# Nanobody variants against Roseburia PqqD

The binder covers a surface of coenzyme PQQ synthesis protein D (PqqD) made mostly of helices and adjoining loops, with a small contribution from a strand. Acidic, amide and hydrophobic side chains lie close together here. The target comes from an unclassified Roseburia, and its sequence may represent one domain of the protein.

Target: MNTTKNYQLRQAAGEYWLIRMDQQRFVYEKPIMLNEVGAMIWQQYMQGQTEKGIAALLQQTYGIDDQEAYQDVQQFIRQLREQGII

Starting nanobody (VHH): QVQLVESGGGLVQAGGSLRLSCAASGRNFSTYVMGWFRQAPGKEREFVAAIILLNGRTYYADSVKGRFTISRDNAKNTVYLQMNSLKPEDTAVYYCAASRFAIPGDFKPEDARYWGQGTQVTVSS

Modelled complex:
Amino acid sequence: MNTTKNYQLRQAAGEYWLIRMDQQRFVYEKPIMLNEVGAMIWQQYMQGQTEKGIAALLQQTYGIDDQEAYQDVQQFIRQLREQGII
Amino acid sequence: QVQLVESGGGLVQAGGSLRLSCAASGRNFSTYVMGWFRQAPGKEREFVAAIILLNGRTYYADSVKGRFTISRDNAKNTVYLQMNSLKPEDTAVYYCAASRFAIPGDFKPEDARYWGQGTQVTVSS
């Protein structure tokens, strides 16, 4: 696990936010807002779940088609990587 | 698969109001972030408003705050844009868009997975 990611997930009033941290300090940078589905993917991915495992959870939780769920997980992880979040 | 159909566009005088609708078809629509974009002649498509369908949280471009209201009816799979105090500058084709992930807090055109065909709004003085 790359410990230089510097993002933590916070929840307030049903809202999810990735907050950038530097050495356990809040960095002044605009928080990245996630919807509930995105927050679930983030949490599972950070816990070491495979993309396939996360897709199965999305199907179980929301009834999302298996192939669509897998594509969504892959796309989300790609977006996070492109933005340097992971 | 989601299909989006906009309606409610038209001609309206400055200061007037108009309500746009975006009806969605498909399963599991509540997991999406839904939004409105607009494109004036000769300009790029710009963000107007967005709503997280699951919890109802809304976001607005600064140019429309206080005048436009985005809302949802999850039972009908429909999102609305109530446009009040319309100005000639609001003249544009308005597009409904949907994405499962809206990152960062601005919903950008490249983040949209589905688009409607657009509805023309013309505000005359």
């Amino acid at each position: 696990m790359n410990t230089t990611k510097n993002y933590q997930l916070r929840q307030a009033a049903g809202e999810y936010w990735l907050i950038r941290m530097d050495q356990q300090r809040f960095v002044y940078e605009k928080p990245i807002m996630l919807n509930e589905v995105g927050a679930m993917i983030w949490q599972q991915y950070m816990q070491g779940q495979t993309e396939k495992g996360i897709a199965a959870l999305l199907q179980q939780t929301y009834g999302i088609d298996d192939q669509e769920a897998y594509q969504d997980v892959q796309q989300f992880i790609r977006q996070l990587r492109e933005q340097g979040i992971i | 698969q989601v299909q989006l159909v906009e309606s409610g566009g038209g001609l309206v005088q400055a200061g007037g109001s108009l309500r746009l609708s975006c009806a969605a078809s498909g399963r599991n629509f509540s997991t999406y972030v839904m939004g409105w974009f607009r494109q004036a002649p000769g300009k790029e498509r710009e963000f107007v408003a967005a709503i997280i369908l699951l919890n109802g949280r809304t976001y607005y471009a600064d140019s429309v705050k206080g005048r436009f209201t985005i809302s949802r009816d999850n039972a009908k799979n429909t999102v609305y844009l109530q446009m009040n105090s319309l100005k000639p500058e609001d003249t544009a084709v308005y597009y409904c868009a949907a994405s499962r992930f809206a990152i960062p807090g601005d919903f950008k055109p490249e983040d949209a997975r589905y688009w409607g065909q657009g509805t023309q709004v013309t505000v005359s003085s």

All structures and effects on binding here are computational predictions, untested by experiment. Numbering runs sequentially along each chain, without an antibody scheme. Every replacement is made in the binder, starting from the baseline, meaning the best design so far. CDR1, CDR2 and CDR3 are its binding loops.

## 1. L54I and D106T

Binder Leu54 in CDR2 becomes its isomer isoleucine, and Asp106 in CDR3 loses its charge. The starting design cannot be placed reliably on the target, so neither has assignable contacts. The variant ranks about level with it. Its placement is also unresolved, and the starting design remains the baseline.

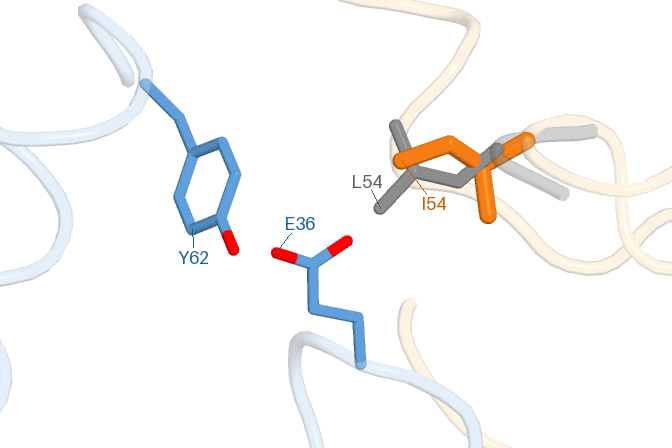
L54I is shown with target Glu36 and Tyr62, the old side chain in gray, the new one in orange and target residues in blue. Throughout, dashed lines are the polar contacts of just the one model drawn; only those that persist from model to model count as bonds in the text.

## 2. L54P and R100A

In the same unplaced design, Leu54 becomes proline and CDR3's Arg100 shrinks to alanine. This variant ranks higher and becomes the baseline.

A pose now emerges, with Pro54 against target Glu36 and Ala100 grazing target Asn35 and Asp72. Proline may steady CDR2 by restricting its backbone, but the two replacements' effects cannot be separated.

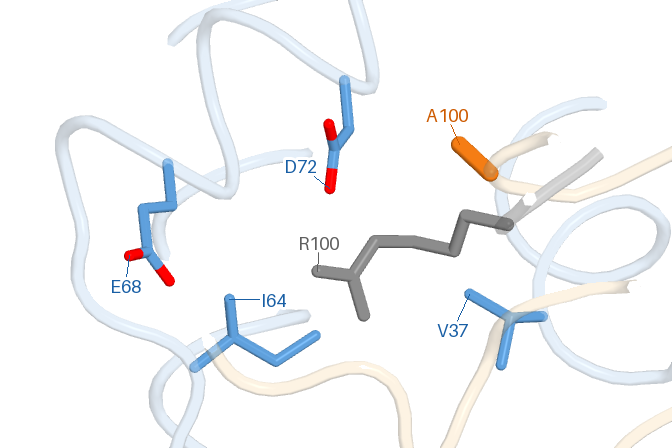
R100A is shown with target Val37, Ile64, Glu68 and Asp72.

## 3. I52Y, Y59Q, P104I and R113E

Binder Ile52, Tyr59 and Pro104 rest against target Asn35, Met33 and Gln83, respectively, while Arg113 hydrogen-bonds to target Gln75. With all four replaced, the design ranks far lower and is dropped.

No reliable pose remains to explain why. One possibility is that glutamate at 113 brings unwelcome negative charge toward an acidic surface.

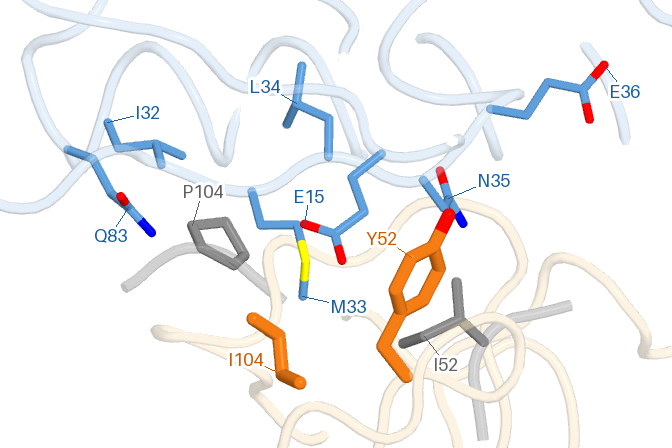
I52Y and P104I appear with target residues including Met33, Asn35 and Gln83.

## 4. Y32H, D106S, F107P and D111E

Binder Tyr32 hydrogen-bonds to target Asp72, Asp106 forms a salt bridge with target Lys30, Phe107 brushes target Met33, and Asp111 has a backbone hydrogen bond with target Gln79. The ranking is essentially unchanged, so the baseline stays.

Glu111 keeps the Gln79 bond, His32 and Pro107 make only glancing contacts, and Ser106 has no lasting partner. The Lys30 salt bridge seems dispensable here, as solvent-exposed ion pairs often are.

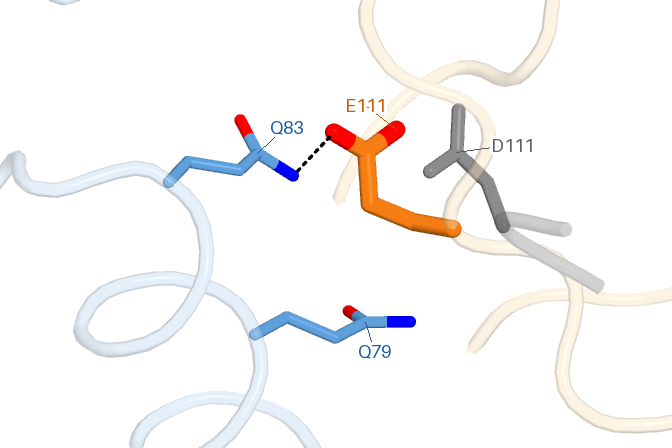
D111E is shown with target Gln79 and Gln83.

## 5. P54F and F107I

An aromatic ring replaces binder Pro54, which lies against target Glu36, and isoleucine replaces Phe107, at the fringe of target Met33. The variant ranks far lower and is set aside.

It can no longer be placed with confidence. This fits the idea that proline helps shape CDR2, although F107I may share the blame.

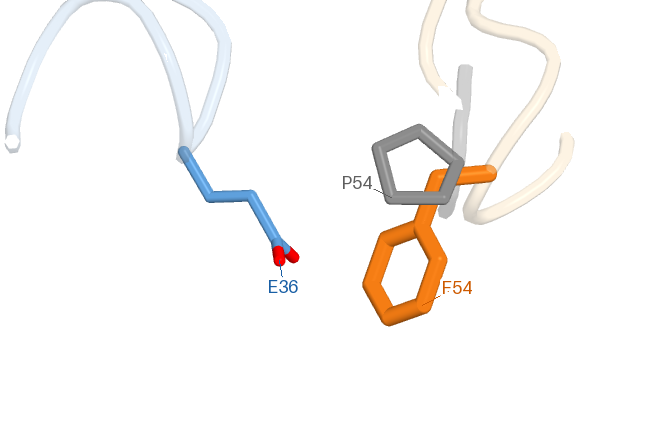
P54F is shown with target Glu36, the variant laid onto the earlier design's pose.

## 6. L53F and F101R

Binder Leu53 in CDR2 and Phe101 in CDR3 both make backbone hydrogen bonds with target Asn35. The Phe101 ring also lies among target Val37, Gly38, Ile41, Asp72 and Phe76. This pair ranks far higher and is carried forward.

The pose shifts. Arg101 forms salt bridges with target Glu68 and Asp72 and lies along Ile64, while Phe53 meets target Val37 and Tyr62. Both still bond to Asn35. Binder Ala102 and Pro104 take up packing on target Val37 and Phe76, respectively, and Tyr32 gains a hydrogen bond to target Glu68. Binder Arg27 loses its bridge to Asp72, and Thr31 leaves Asn35 and Val37.

The likely benefit is better-matched chemistry, with a cation at the acidic pair and an aromatic ring on the hydrophobic patch.

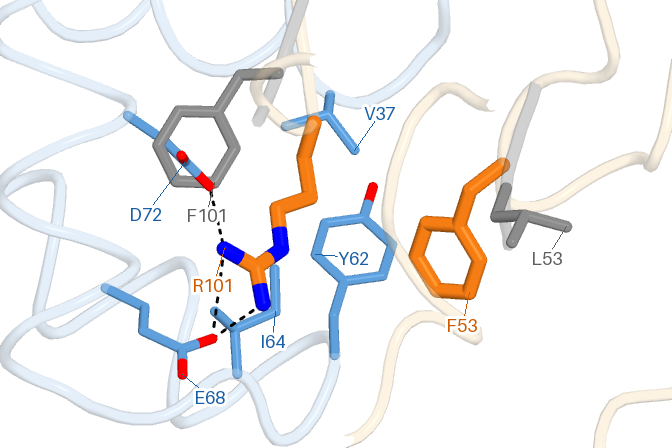
F101R and L53F appear with target Val37, Tyr62, Ile64, Glu68 and Asp72, the old binder laid onto the new pose.

## 7. I103Y and P104I

In CDR3, Ile103 skims target Met33, Leu34, Gln75, Phe76 and Gln79. Pro104 sits against target Phe76, Gln79 and Leu80, with a backbone hydrogen bond to Gln83. The variant ranks alongside the baseline and is not adopted.

Tyr103 pairs backbone to backbone with target Asn35, and Ile104 contacts target Ile32, Leu34, Phe76 and Gln79. These gains may simply offset the contacts given up.

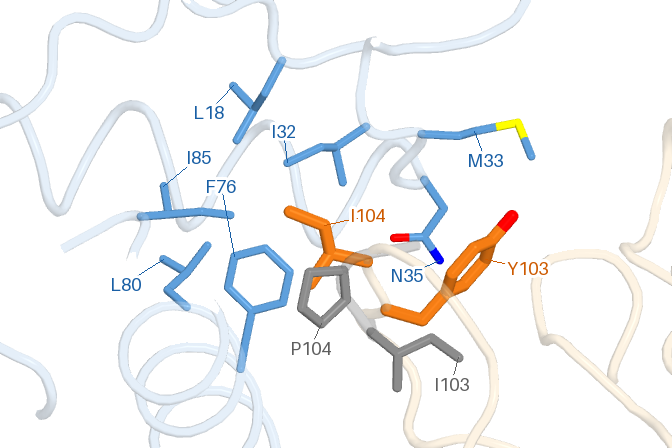
P104I and I103Y appear with target residues including Ile32, Asn35, Phe76 and Leu80.

## 8. P54A and R57K

Both replacements fall in CDR2. Pro54 contacts target Glu36, while Arg57 forms a salt bridge with target Glu15 and hydrogen-bonds to the backbone of target Ala13. The result ranks far lower, leaving the baseline in place.

The variant has no dependable pose. Alanine lacks proline's rigidity, and lysine keeps arginine's charge without its broad hydrogen-bonding group, so either loss could matter.

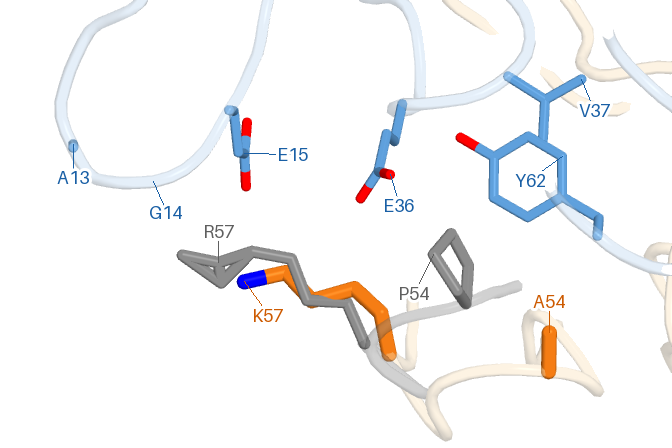
R57K and P54A appear with target residues including Ala13, Glu15 and Glu36, the variant laid onto the earlier design's pose.

## 9. S99N, A100G, R101V and G105A

Along CDR3, Ser99 grazes target Gln75, Ala100 rests on target Asp72, Arg101 bridges the target's acidic pair, and Gly105 pairs with the backbone of target Met33. This variant ranks far lower and is discarded.

Its placement is too uncertain to assign contacts. Valine cannot supply Arg101's salt bridges, a plausible cost, but the other replacements may also disturb the loop.

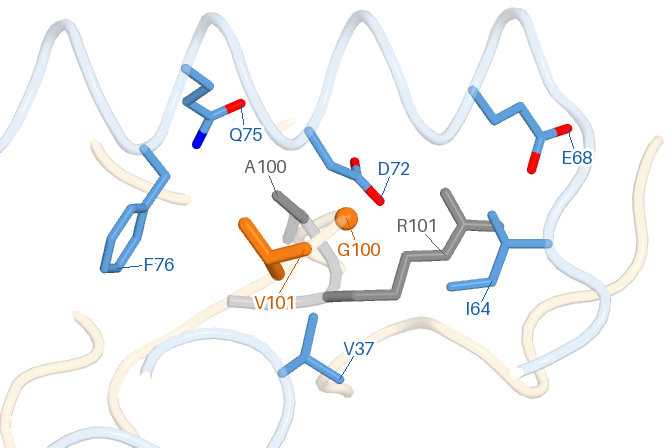
R101V and A100G appear with target residues including Ile64, Glu68 and Asp72, the variant laid onto the earlier design's pose.

## 10. Y32V and R101H

Both binder residues engage target Glu68, Tyr32 by a hydrogen bond and Arg101 by a salt bridge, with Arg101 also bridging to Asp72. The design ranks far lower with these replacements, and neither is kept.

His101 still lies against target Ile64, Glu68 and Asp72 and hydrogen-bonds to Glu68, but forms no salt bridges. Val32 has no stable contact, and binder Phe53 loses its partners. Histidine is shorter and mostly neutral, which suggests that occupying this site cannot substitute for carrying a charge.

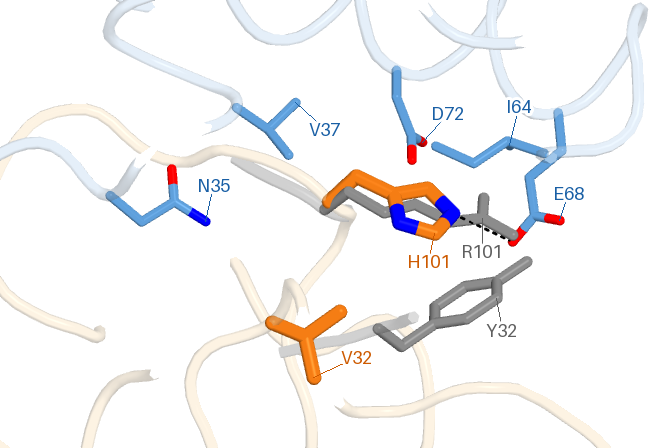
R101H and Y32V are shown with target Asn35, Val37, Ile64, Glu68 and Asp72.

## 11. A100R, I103Y, P104I and D106P

The replacements of variant 7 return with two more in CDR3. Binder Ala100 contacts target Asp72, Ile103 makes only light contacts, Pro104 sits on target Phe76, Gln79 and Leu80, and Asp106 has no consistent partner. The combination ranks higher and becomes the baseline.

Tyr103 again pairs with the backbone of target Asn35, and Ile104 spans target Leu34, Phe76, Gln79, Leu80 and Gln83. Pro106 rests on target Met33, while Arg100 only brushes target Gln75 and Gln79. Binder Ala102 gains a backbone bond to Gln79, though Phe53's bond to Asn35 and Arg57's bridge to Glu15 disappear.

Since I103Y and P104I alone make little difference, the gain appears to require A100R, D106P or both. Proline may help hold CDR3 in a suitable shape.

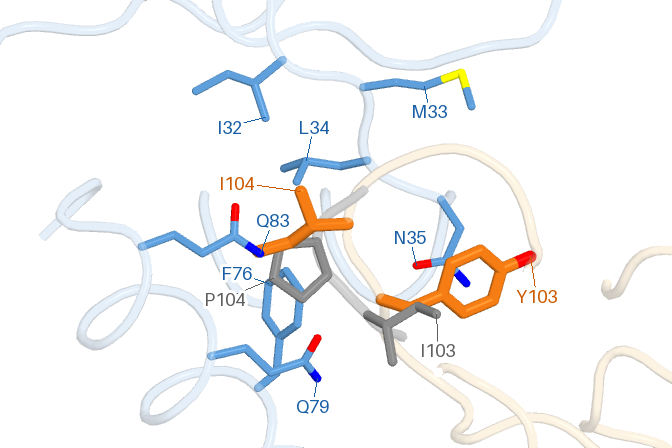
P104I and I103Y appear with target residues including Leu34, Asn35, Phe76, Gln79 and Gln83.

## 12. P54L, N55D, R101F and Y103M

Binder Pro54 touches target Glu36 and Tyr62, and Asn55 just reaches target Gly14. Arg101 holds the acidic pair, and Tyr103 bonds to target Asn35. The variant ranks far lower and goes no further.

In a shifted pose, Phe101 lies on target Asp72, Gln75 and Phe76, and Met103 on target Ile32, Leu34 and Gln79. Neither bonds to Asn35. Leu54 hardly reaches Glu36, Asp55 has no steady partner, and binder Phe53 leaves its patch. The new packing apparently cannot repay losses across both loops.

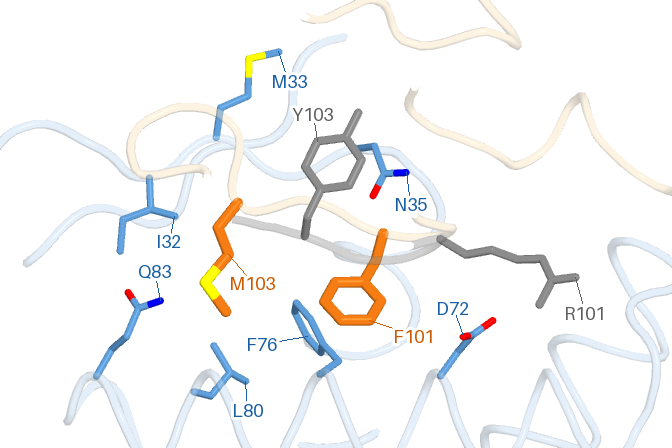
R101F and Y103M appear with target residues including Ile32, Asn35, Asp72 and Phe76.

## 13. R27K and F53L

Arg27 in CDR1 forms a salt bridge with target Glu68, and Phe53 covers target Val37 and Tyr62. Both replacements preserve chemical class, yet the variant ranks far lower. The baseline stands.

Neither Lys27 nor Leu53 keeps a stable contact. Binder Pro54 also loses Glu36, and Tyr103 loses its backbone pairing with Asn35. The smaller side chains may lack the reach or shape to keep the binder seated.

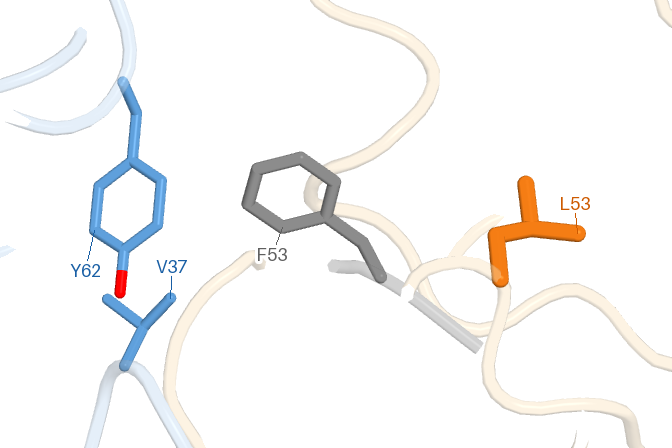
F53L is shown with target Val37 and Tyr62.

## 14. R101S and I104V

Two CDR3 side chains shorten: Arg101, at target Glu68 and Asp72, and Ile104, between target Leu34 and the helix bearing Phe76. This design ranks far lower and is not retained.

The pose moves, leaving Ser101 only a backbone bond to target Asn35 and placing Val104 on target Met33, Leu34 and Asn35. Binder Tyr103 loses its Asn35 bonds. Binder Arg100 picks up a salt bridge to Asp72, but a neighboring charge seems insufficient compensation.

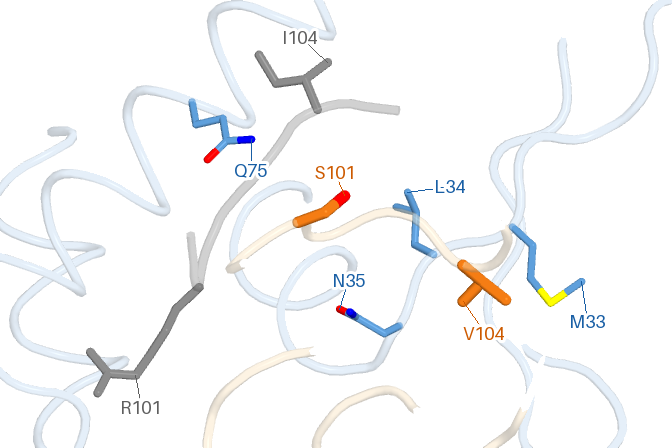
I104V and R101S appear with target Met33, Leu34, Asn35 and Gln75, the old binder laid onto the new pose.

## 15. R101S and G105L

Serine again replaces the salt-bridging Arg101, now with leucine for Gly105, the backbone partner of target Met33. The pair ranks far lower than the baseline, which is kept.

Leu105 preserves that backbone bond and adds packing on Met33, while Ser101 hydrogen-bonds to target Asp72. Binder Ala102 loses target Val37 and Gln79, and Ile104 loses target Leu80. The missing charge is a likely cause, perhaps compounded by bulk at 105.

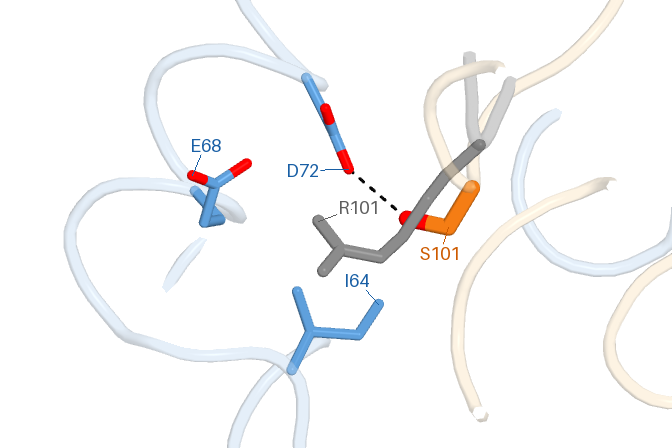
R101S is shown with target Ile64, Glu68 and Asp72.

## 16. N28T and V33D

Neither Asn28 nor Val33, both in the binder's CDR1, touches the target consistently. The variant ranks higher, and both replacements enter the baseline.

Asp33 hydrogen-bonds to target Asn35, whereas Thr28 still has no regular partner. Binder Arg57 regains its bridge to target Glu15, although Arg27's packing on Glu68 and Ala102's bond to Gln79 are lost. A carboxylate is a good acceptor for an amide, making Asp33 the likelier contributor, but it is not tested alone.

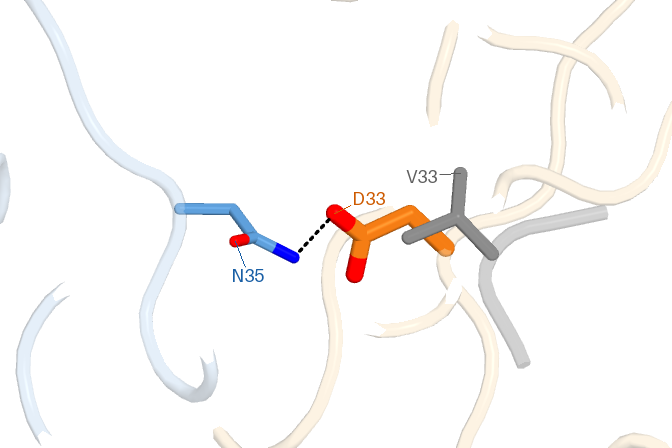
V33D is shown with target Asn35.

## 17. R101S and Y103N

Small polar residues replace binder Arg101, at the acidic pair, and Tyr103, which both bonds to and lies against target Asn35. The variant ranks far lower, so the baseline is unchanged.

Asn103 retains the backbone bonds but not the packing. Ser101 hydrogen-bonds to target Asp72, and binder Tyr32 to target Glu68. These neutral partners probably cannot make up for the lost salt bridges and aromatic bulk.

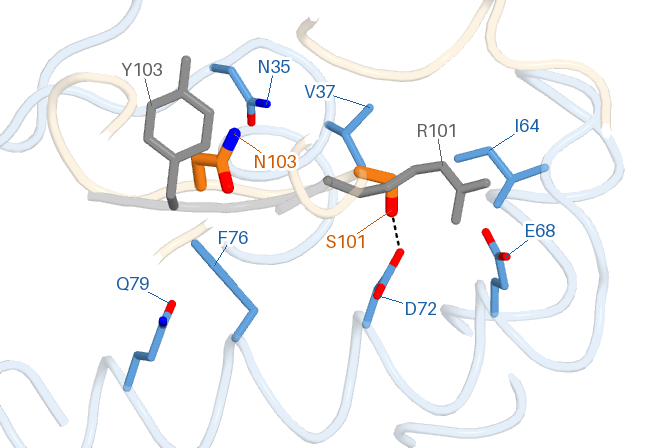
R101S and Y103N appear with target residues including Asn35, Ile64, Glu68 and Asp72.

## 18. R101A and Y103L

The same binder residues, Arg101 at the acidic pair and Tyr103 at target Asn35, now become aliphatic. This version also ranks far lower and is dropped.

Ala101 touches target Val37, and Leu103 meets target Leu34 and Phe76. Their Asn35 bonds vanish, as does binder Gly105's pairing with Met33. Binder Arg100 now bridges both Glu68 and Asp72, suggesting that satisfying the acids is not enough when CDR3 loses its backbone alignment.

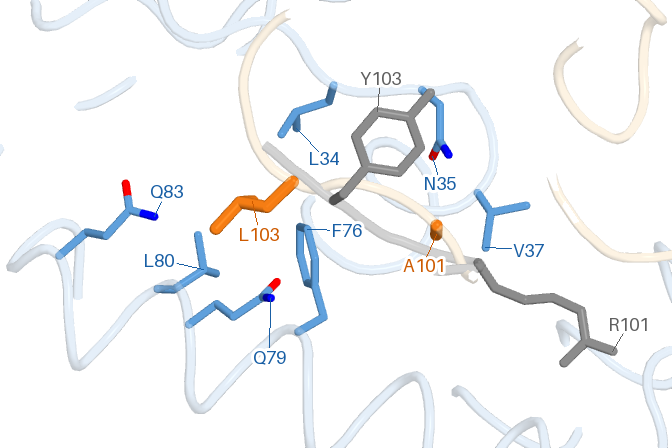
Y103L and R101A appear with target residues including Leu34, Asn35, Val37 and Phe76.

## The final design

Variant 16 is the overall best, ranking far higher than the start with a confidently predicted interface. It carries N28T, V33D, L53F, L54P, F101R, I103Y, P104I and D106P, with position 100 back at its original arginine.

Final sequence: QVQLVESGGGLVQAGGSLRLSCAASGRTFSTYDMGWFRQAPGKEREFVAAIIFPNGRTYYADSVKGRFTISRDNAKNTVYLQMNSLKPEDTAVYYCAASRRAYIGPFKPEDARYWGQGTQVTVSS

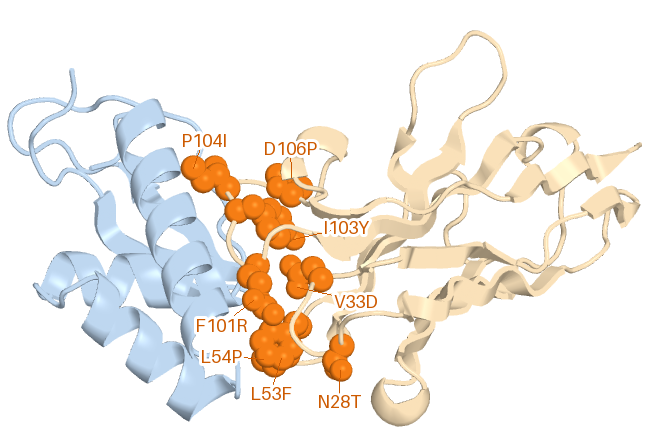
The final complex shows the target in pale blue and the binder in pale orange, with side chains that differ from the start as orange spheres.

## What this target wants from a binder

The predictions most consistently favor arginine at binder position 101, long enough to lie along target Ile64 and charged to pair with Glu68 and Asp72. Every variant that removes it ranks far lower, although each also changes something else. Binder Arg27 and Arg113 add salt bridges to the same acids.

They also favor a CDR3 backbone that follows the target's loop, with positions 101 and 103 bonded to target Asn35 and Gly105 to target Met33. Binder Asp33 offers Asn35 another polar partner. Nearby, small Ala102 fits against target Val37 and Phe76, and hydrophobic Ile104 against target Gln79 and Gln83.

In CDR2, the favored set is aromatic Phe53 on target Val37 and Tyr62, rigid Pro54 on target Glu36, and Arg57 and Tyr59 as polar partners for target Glu15.

For predicted binding, avoid neutral residues at 101, replacing Pro54, and trading CDR3's backbone bonds for hydrophobic packing. Even conservative replacements deserve caution, since variants with lysine at 27 or 57, or a return to leucine at 53, rank far lower in the combinations tried.